# Side-chain substitutions in a minibinder against an acyl carrier protein

The target is an acyl carrier protein family protein from Actinomycetes.

Target sequence: MTSHQRDELFYDVSTLLKSVDDAFDPERIAPDAHLLSLTLGSLQLLEFLNRLEERFLISIPDEDLVVDRFSTLEKIVAYVASRQAEAGGGR

Starting minibinder sequence: SDREKIEALIEKLGITREDDAKKFFDLAISAKKSPDKEGAFLKVKRAIAFLANKYGVELSFEEVYKEAEDFINS

In silico complex, binder last:
């Protein structure tokens, strides 16, 4: 997991979030800004997580499905990176 | 009625914000109308789990599953 790979993942995640919420502008939203304090509702965030699973071929188990885990872009990117590392079969 | 069942579930989940309650209500109504029962069940199940967590209501995975199942089949 390199800095370049994390930057690419951040871009991909931000782009996907914009597709769920047209008002979202990744150039104006800090990575540590709380998404629910902006325009994104709780169930919009859940829909976005459903789309993350499809886009990145990961599965979010029910025990991980908690609001605070996904409250910022940087948390979401870190979660996806962690799940991809596990799915990628690093031994 | 579906309205009464949804309102009871909103109360059980501890949902106090109107925006969350309205969106959950709309999601639940849409799920009841959906011909795709499996998809509707999964959407309701995840919404129940997510909102219960947000509002600090402790529901086990089995309880969440049963609430969603009962709702979809009612």

Every structure and outcome described here comes from computational prediction, and none has been measured.

## Phe61Tyr

What happens when Phe61, in the binder's fourth helix, gains a hydroxyl and becomes tyrosine? The substitution is predicted to be neutral, and the starting design remains the current lead.

Phenylalanine rests against the target's Asp62 and Glu63, whereas tyrosine only grazes Asp62. Since the contact shrinks at no apparent cost, the original ring may be contributing little.

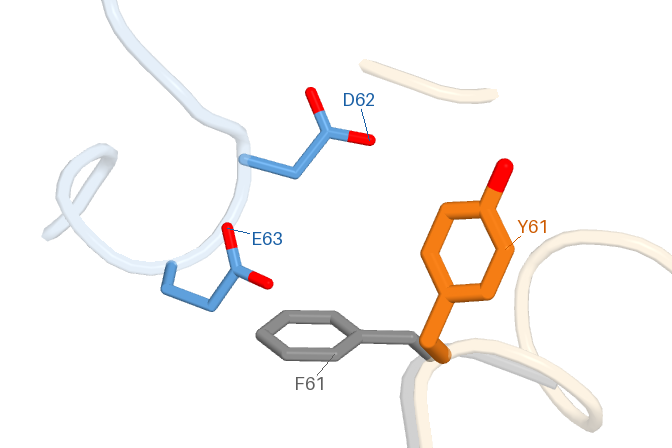
Phe61Tyr beside target Asp62 and Glu63, with the old side chain in gray, the new one in orange and the target's residues in blue. Each close-up shows one of several predicted models, with close polar atoms joined by dashes; the discussion ignores those that don't recur across predictions.

## Phe50Thr

Can threonine take the place of Phe50 in the binder's third helix? The result is a large predicted loss.

The phenyl ring lies among the target's Ser42, Leu45, Leu46, Leu49, Leu65, Val66 and Val67, a mostly hydrophobic patch. With threonine, the binder cannot be placed reliably on the target. A short, partly polar side chain probably leaves too much of that patch uncovered.

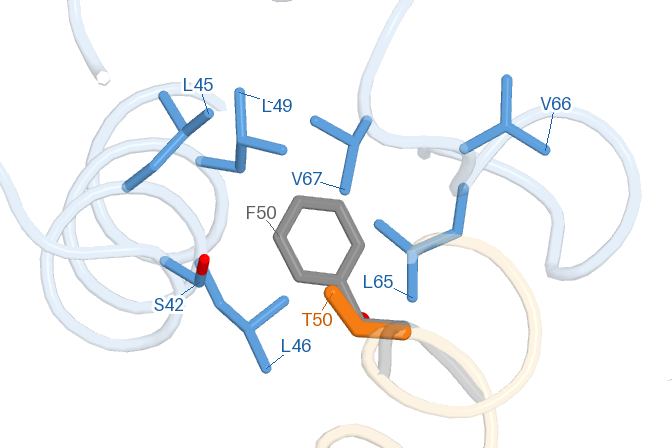
Phe50Thr, laid onto the earlier design's pose, with target Ser42, Leu45, Leu46, Leu49, Leu65, Val66 and Val67.

## Arg46Tyr

How does the binder fare with tyrosine for Arg46, one turn earlier in the same helix? This variant is predicted to be strongly deleterious.

Arginine forms a salt bridge with target Glu53, hydrogen bonds to target Asn50 and the backbone of Ile60, and leans on the target's Leu46 and Leu65. The tyrosine variant has no well-defined binding mode. Its neutral ring and lone hydroxyl presumably cannot replace a positively charged group that donates hydrogen bonds in several directions.

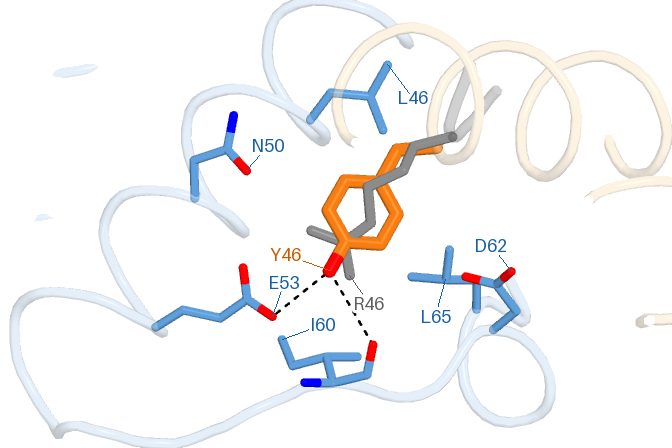
Arg46Tyr with target Leu46, Asn50, Glu53, Ile60, Asp62 and Leu65.

## Asn53Phe

What if binder Asn53, also in the third helix, becomes phenylalanine? A large predicted loss follows.

Asparagine touches target Val66 and hydrogen bonds to the backbone of Val67. Those valines make the site look hydrophobic, but their backbone is polar, and a phenyl ring offers it no comparable partner. The modelled complex becomes uncertain, perhaps through the missing bond, the added bulk or both.

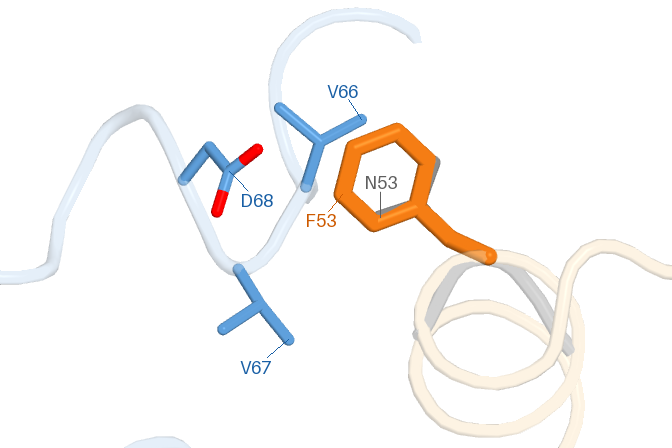
Asn53Phe, laid onto the earlier design's pose, with target Val66, Val67 and Asp68.

## Phe50Met

Does methionine, which is hydrophobic and flexible, suit the site of binder Phe50? It is predicted to be strongly deleterious.

No dependable arrangement emerges to show methionine against the target leucines and valines that surround the ring. Hydrophobic character alone appears insufficient, and the breadth and rigidity of phenylalanine may matter as well.

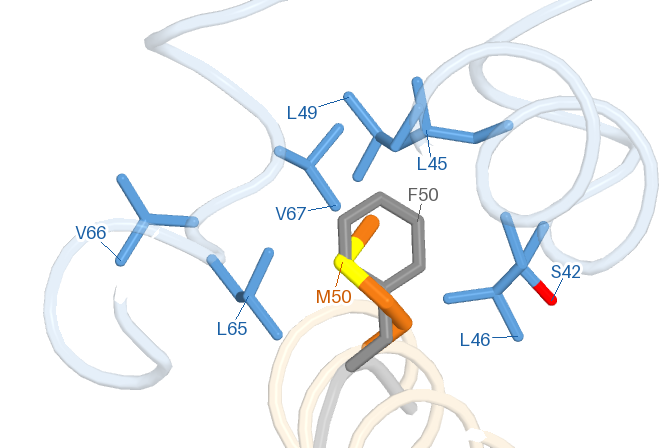
Phe50Met among target Ser42, Leu45, Leu46, Leu49, Leu65, Val66 and Val67.

## Asn53Tyr

What comes of replacing binder Asn53 with tyrosine, a ring that can hydrogen bond? The substitution is predicted to be deleterious.

The binder's position is left in doubt, so nothing can be said to replace asparagine's contacts with target Val66 and Val67. Tyrosine carries its hydroxyl much farther out than asparagine carries its amide, plausibly too far for the same backbone bond.

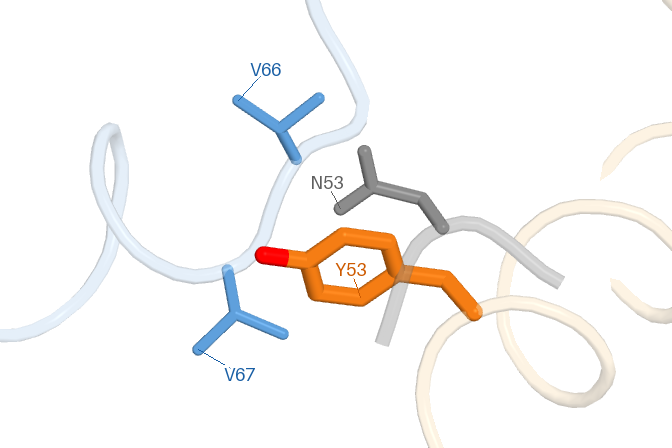
Asn53Tyr next to target Val66 and Val67.

## Arg46Pro

How does the design respond to proline in place of binder Arg46? It suffers a large predicted loss.

Proline can supply neither the salt bridge to target Glu53 nor the hydrogen bonds to target Asn50 and Ile60, and no convincing complex is obtained. It also lacks the backbone amide hydrogen that a helix uses, so distortion of the third helix may add to the cost.

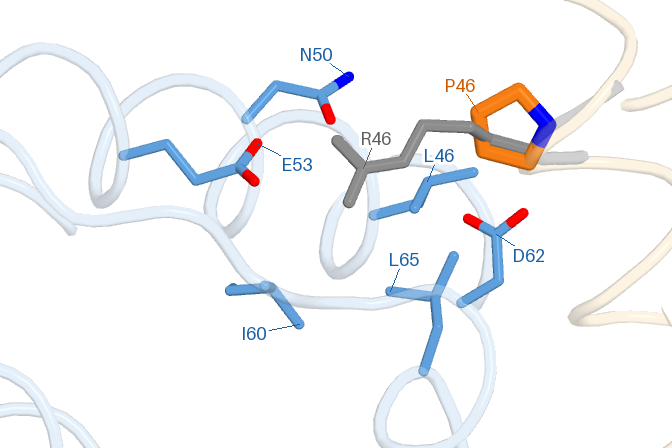
Arg46Pro, laid onto the earlier design's pose, with target Leu46, Asn50, Glu53, Ile60, Asp62 and Leu65.

## Asp20Leu

In the binder's second helix, what is the effect of exchanging Asp20 for leucine? The exchange is predicted to be strongly deleterious.

Aspartate hydrogen bonds to target Ser42. Leucine branches in a similar way but has no polar atoms in its side chain, and the variant finds no settled place on the target. This suggests that Ser42 needs a polar partner at this position.

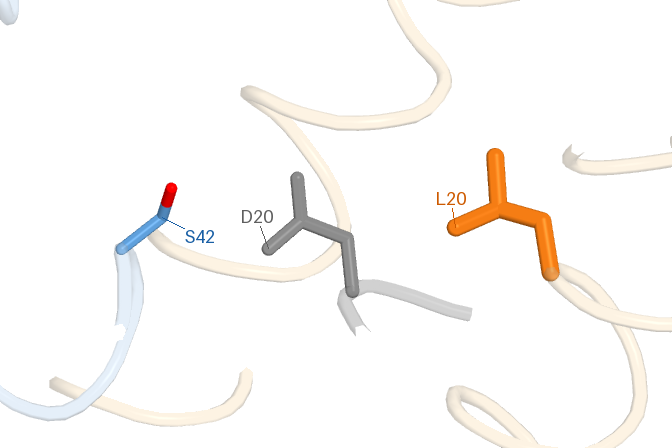
Asp20Leu, laid onto the earlier design's pose, with target Ser42.

## Phe61Leu

And what does leucine do in place of binder Phe61? It brings a predicted gain, and this variant becomes the current lead.

Leucine lies against target Asp62 and Glu63, just as phenylalanine does, while binder Phe50 loses its contact with target Val66. These contacts do not explain the gain. Taken with the neutral tyrosine variant, the result suggests that position 61 has no need of an aromatic ring.

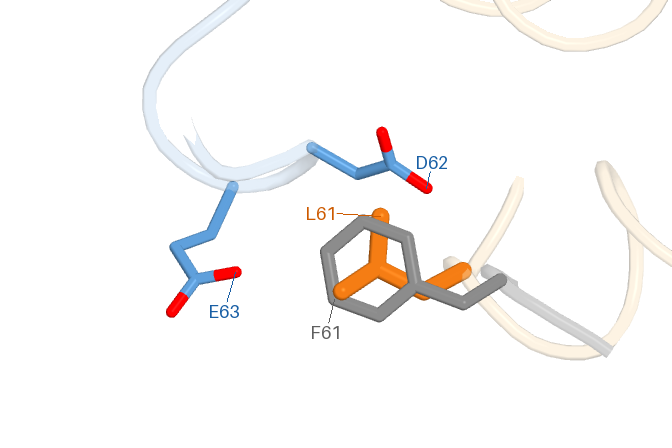
Phe61Leu beside target Asp62 and Glu63.

## Leu51Met

With Phe61Leu carried forward, can methionine stand in for Leu51 in the binder's third helix? The predicted loss is large.

Leucine meets target Leu43 in a simple hydrophobic contact, while the methionine variant cannot be positioned with any certainty. The exchange is usually considered conservative, but this site may depend on leucine's particular branched shape.

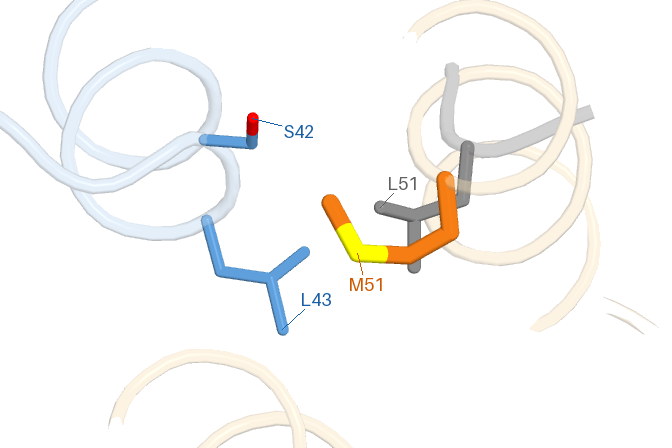
Leu51Met with target Ser42 and Leu43.

## Asn53Tyr in the Phe61Leu background

How does tyrosine at binder position 53 behave now that the current lead carries Leu61? Here it is predicted to be strongly deleterious.

In the current lead, Asn53 still touches target Val66 and bonds to the Val67 backbone, and tyrosine again leaves the binding mode unresolved. A loss in both backgrounds points to a local mismatch between a large ring and this site.

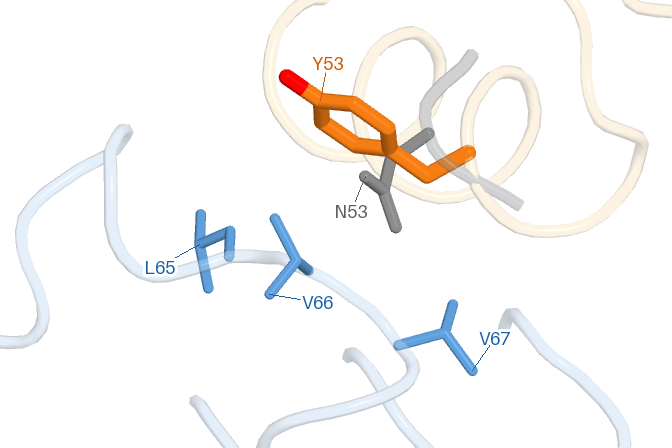
Asn53Tyr with target Leu65, Val66 and Val67.

## Phe24Tyr

What does an added hydroxyl do to Phe24 in the binder's second helix? It produces a large predicted loss.

In the current lead this ring only brushes target Leu43, yet the tyrosine variant yields no trustworthy complex. So faint a contact does not account for the result. The hydroxyl might disturb the binder's own packing, though that is conjecture.

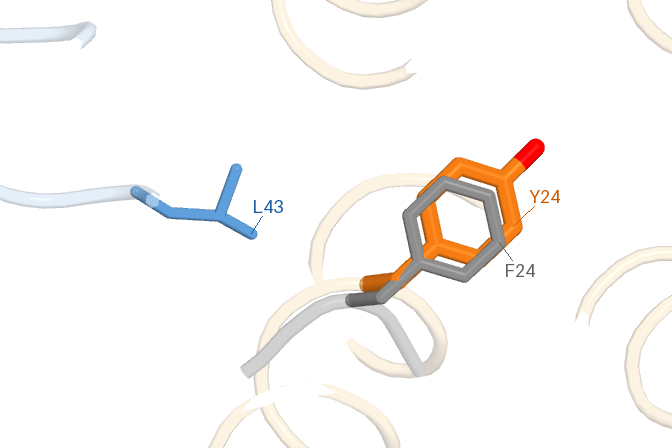
Phe24Tyr, laid onto the earlier design's pose, with target Leu43.

## Phe50His

Can histidine, another flat ring, do the job of binder Phe50? This substitution is predicted to be strongly deleterious.

Phenylalanine in the current lead contacts target Ser42, Leu45, Leu46, Leu49, Leu65 and Val67, whereas the histidine variant's placement is too uncertain to assign contacts. Imidazole is smaller and much more polar than a phenyl ring, and it is probably costly to bury among these aliphatic side chains.

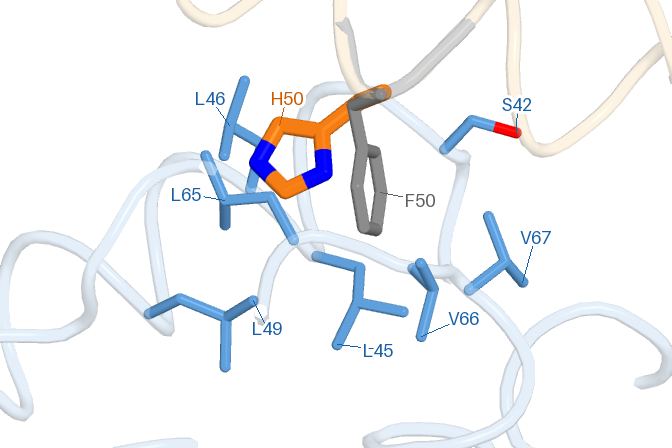
Phe50His, laid onto the earlier design's pose, with target Ser42, Leu45, Leu46, Leu49, Leu65, Val66 and Val67.

## Leu51Val

What follows when binder Leu51 is shortened to valine? The outcome is a large predicted loss.

Valine still reaches target Leu43, and binder Phe24 now lies more fully against that residue. Elsewhere, however, binder Lys54 loses its hydrogen bond to target Ser42 and its contact with Val67, and binder Leu61 parts from target Glu63. The shorter side chain may alter how the whole binder sits. With methionine also disfavored, the site seems to need both the reach and the shape of leucine.

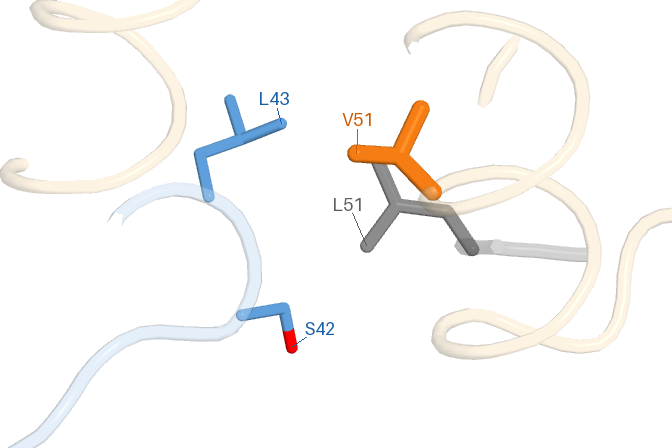
Leu51Val with target Ser42 and Leu43.

## Phe50Ile

How does isoleucine, branched and fully nonpolar, compare with binder Phe50? It is predicted to be strongly deleterious.

Isoleucine keeps the contacts with target Leu45, Leu46, Leu65 and Val67 and adds Val66, but it misses Ser42 and Leu49. Touching much of the same surface is evidently not enough. Across threonine, methionine, histidine and isoleucine, the simplest inference is that this patch prefers a side chain that is at once large, flat and nonpolar.

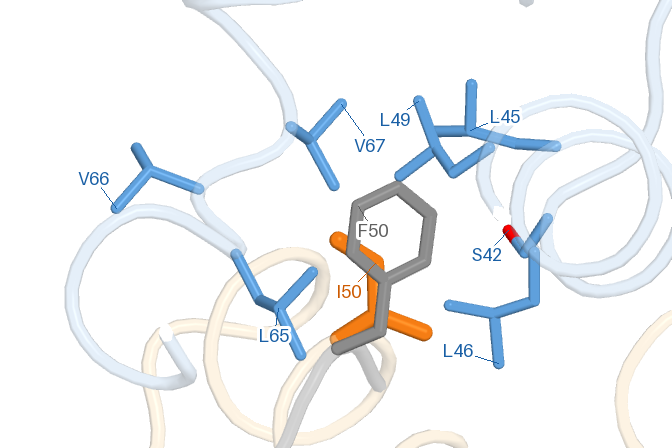
Phe50Ile among target Ser42, Leu45, Leu46, Leu49, Leu65, Val66 and Val67.

## Lys54Val

What happens if Lys54, in the binder's third helix, gives way to valine? The substitution is predicted to be beneficial, and the current lead becomes Phe61Leu + Lys54Val.

Lysine hydrogen bonds to target Ser42 and touches Val67. Valine gives up that bond but nestles against target Leu36, Ser42 and Val67. Meanwhile binder Asp20 gains close contact with target Ser42, and binder Phe50 loses touch with target Leu49. A compact hydrophobic group probably suits the space beside Leu36 and Val67 better than a long, charged one, enough to outweigh the lost hydrogen bond.

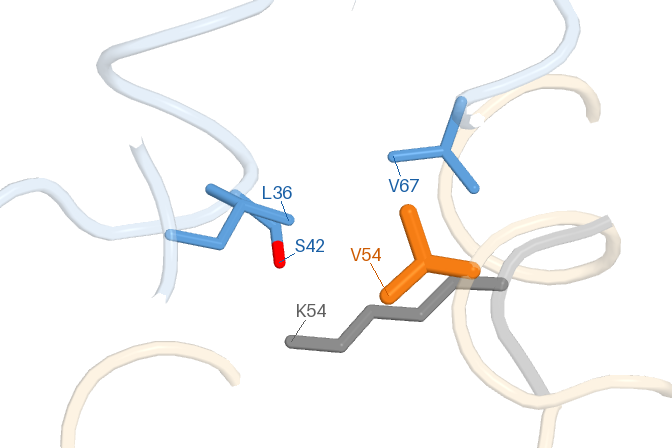
Lys54Val with target Leu36, Ser42 and Val67.

## Asp20Asn

Does it matter if binder Asp20 becomes its uncharged counterpart, asparagine? The change is predicted to be deleterious, so aspartate stays.

Both residues sit against target Ser42 and hydrogen bond to its side chain and backbone, so the contacts leave the difference unexplained. A charged carboxylate may simply be the better acceptor here. That reading also fits the large loss with leucine, whose side chain cannot accept a hydrogen bond at all.

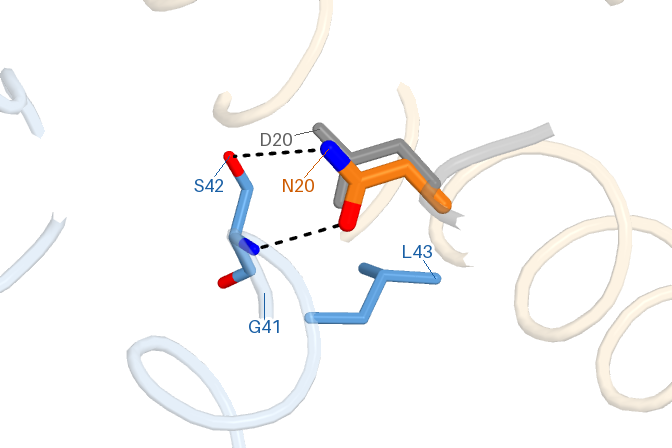
Asp20Asn beside target Gly41, Ser42 and Leu43.

## Asn53Ser

What does serine offer in place of binder Asn53? It gives a predicted gain and joins the substitutions in the current lead.

Serine preserves both the contact with target Val66 and the hydrogen bond to the Val67 backbone. Nearby, binder Phe50 regains target Leu49 and loses its contact with Ser42. A smaller polar side chain may make the same bond while letting the helix settle more comfortably, an inference consistent with the losses for bulky phenylalanine and tyrosine.

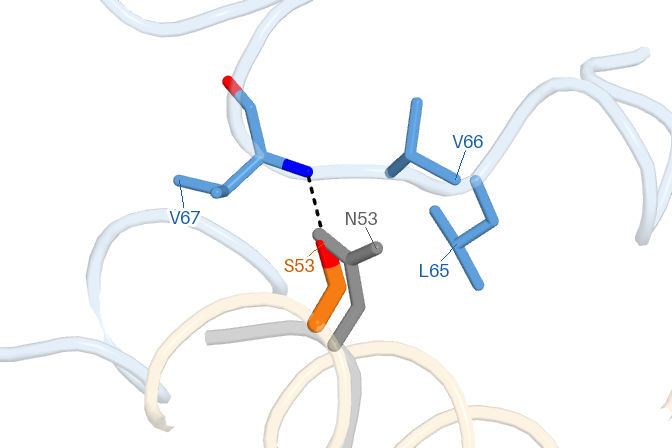
Asn53Ser with target Leu65, Val66 and Val67.

## Asn53Ser + Lys54Val + Phe61Leu

The best design overall carries Asn53Ser + Lys54Val + Phe61Leu. It represents a large predicted gain over the starting design, and its interface is modelled with confidence.

Final minibinder sequence: SDREKIEALIEKLGITREDDAKKFFDLAISAKKSPDKEGAFLKVKRAIAFLASVYGVELSLEEVYKEAEDFINS

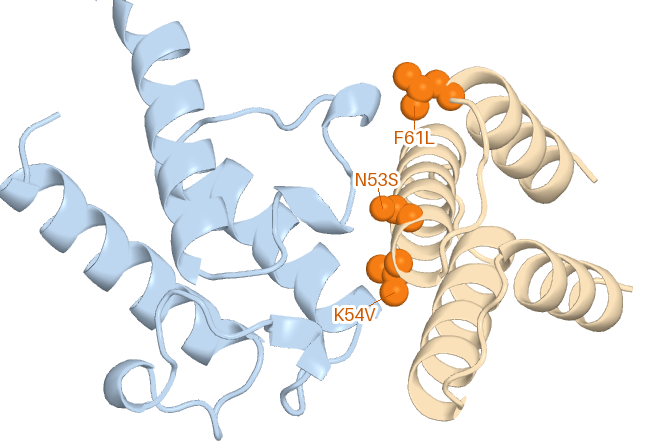
The whole final complex, with the target in pale blue, the binder in pale orange and the side chains that differ from the start as orange spheres.

What, then, does this target want from a binder? The predictions favor an interface built around the binder's third helix, with Phe50 laying a broad nonpolar ring against target Leu45, Leu46, Leu49, Leu65 and Val67. Beside it, they favor leucine at binder position 51 against target Leu43, and a compact hydrophobic valine at position 54 against target Leu36, Ser42 and Val67.

Around that center, they favor specific polar partners. Binder Arg46 engages target Glu53, Asn50 and the Ile60 backbone, binder Asp20 offers a carboxylate to target Ser42, and a small serine at binder position 53 bonds to the target's Val67 backbone. Leucine is preferred to either ring tried at binder position 61. Binder Lys45 forms a salt bridge with target Asp62 and binder Lys23 rests on target Leu43, but no variant tests their importance.

The predictions argue against smaller, more flexible or more polar replacements for binder Phe50, tyrosine or proline at position 46, aromatic rings at 53, and removal of the charge at 20. They also advise caution with substitutions that look mild, since Leu51Met, Leu51Val and Phe24Tyr each bring a large predicted loss.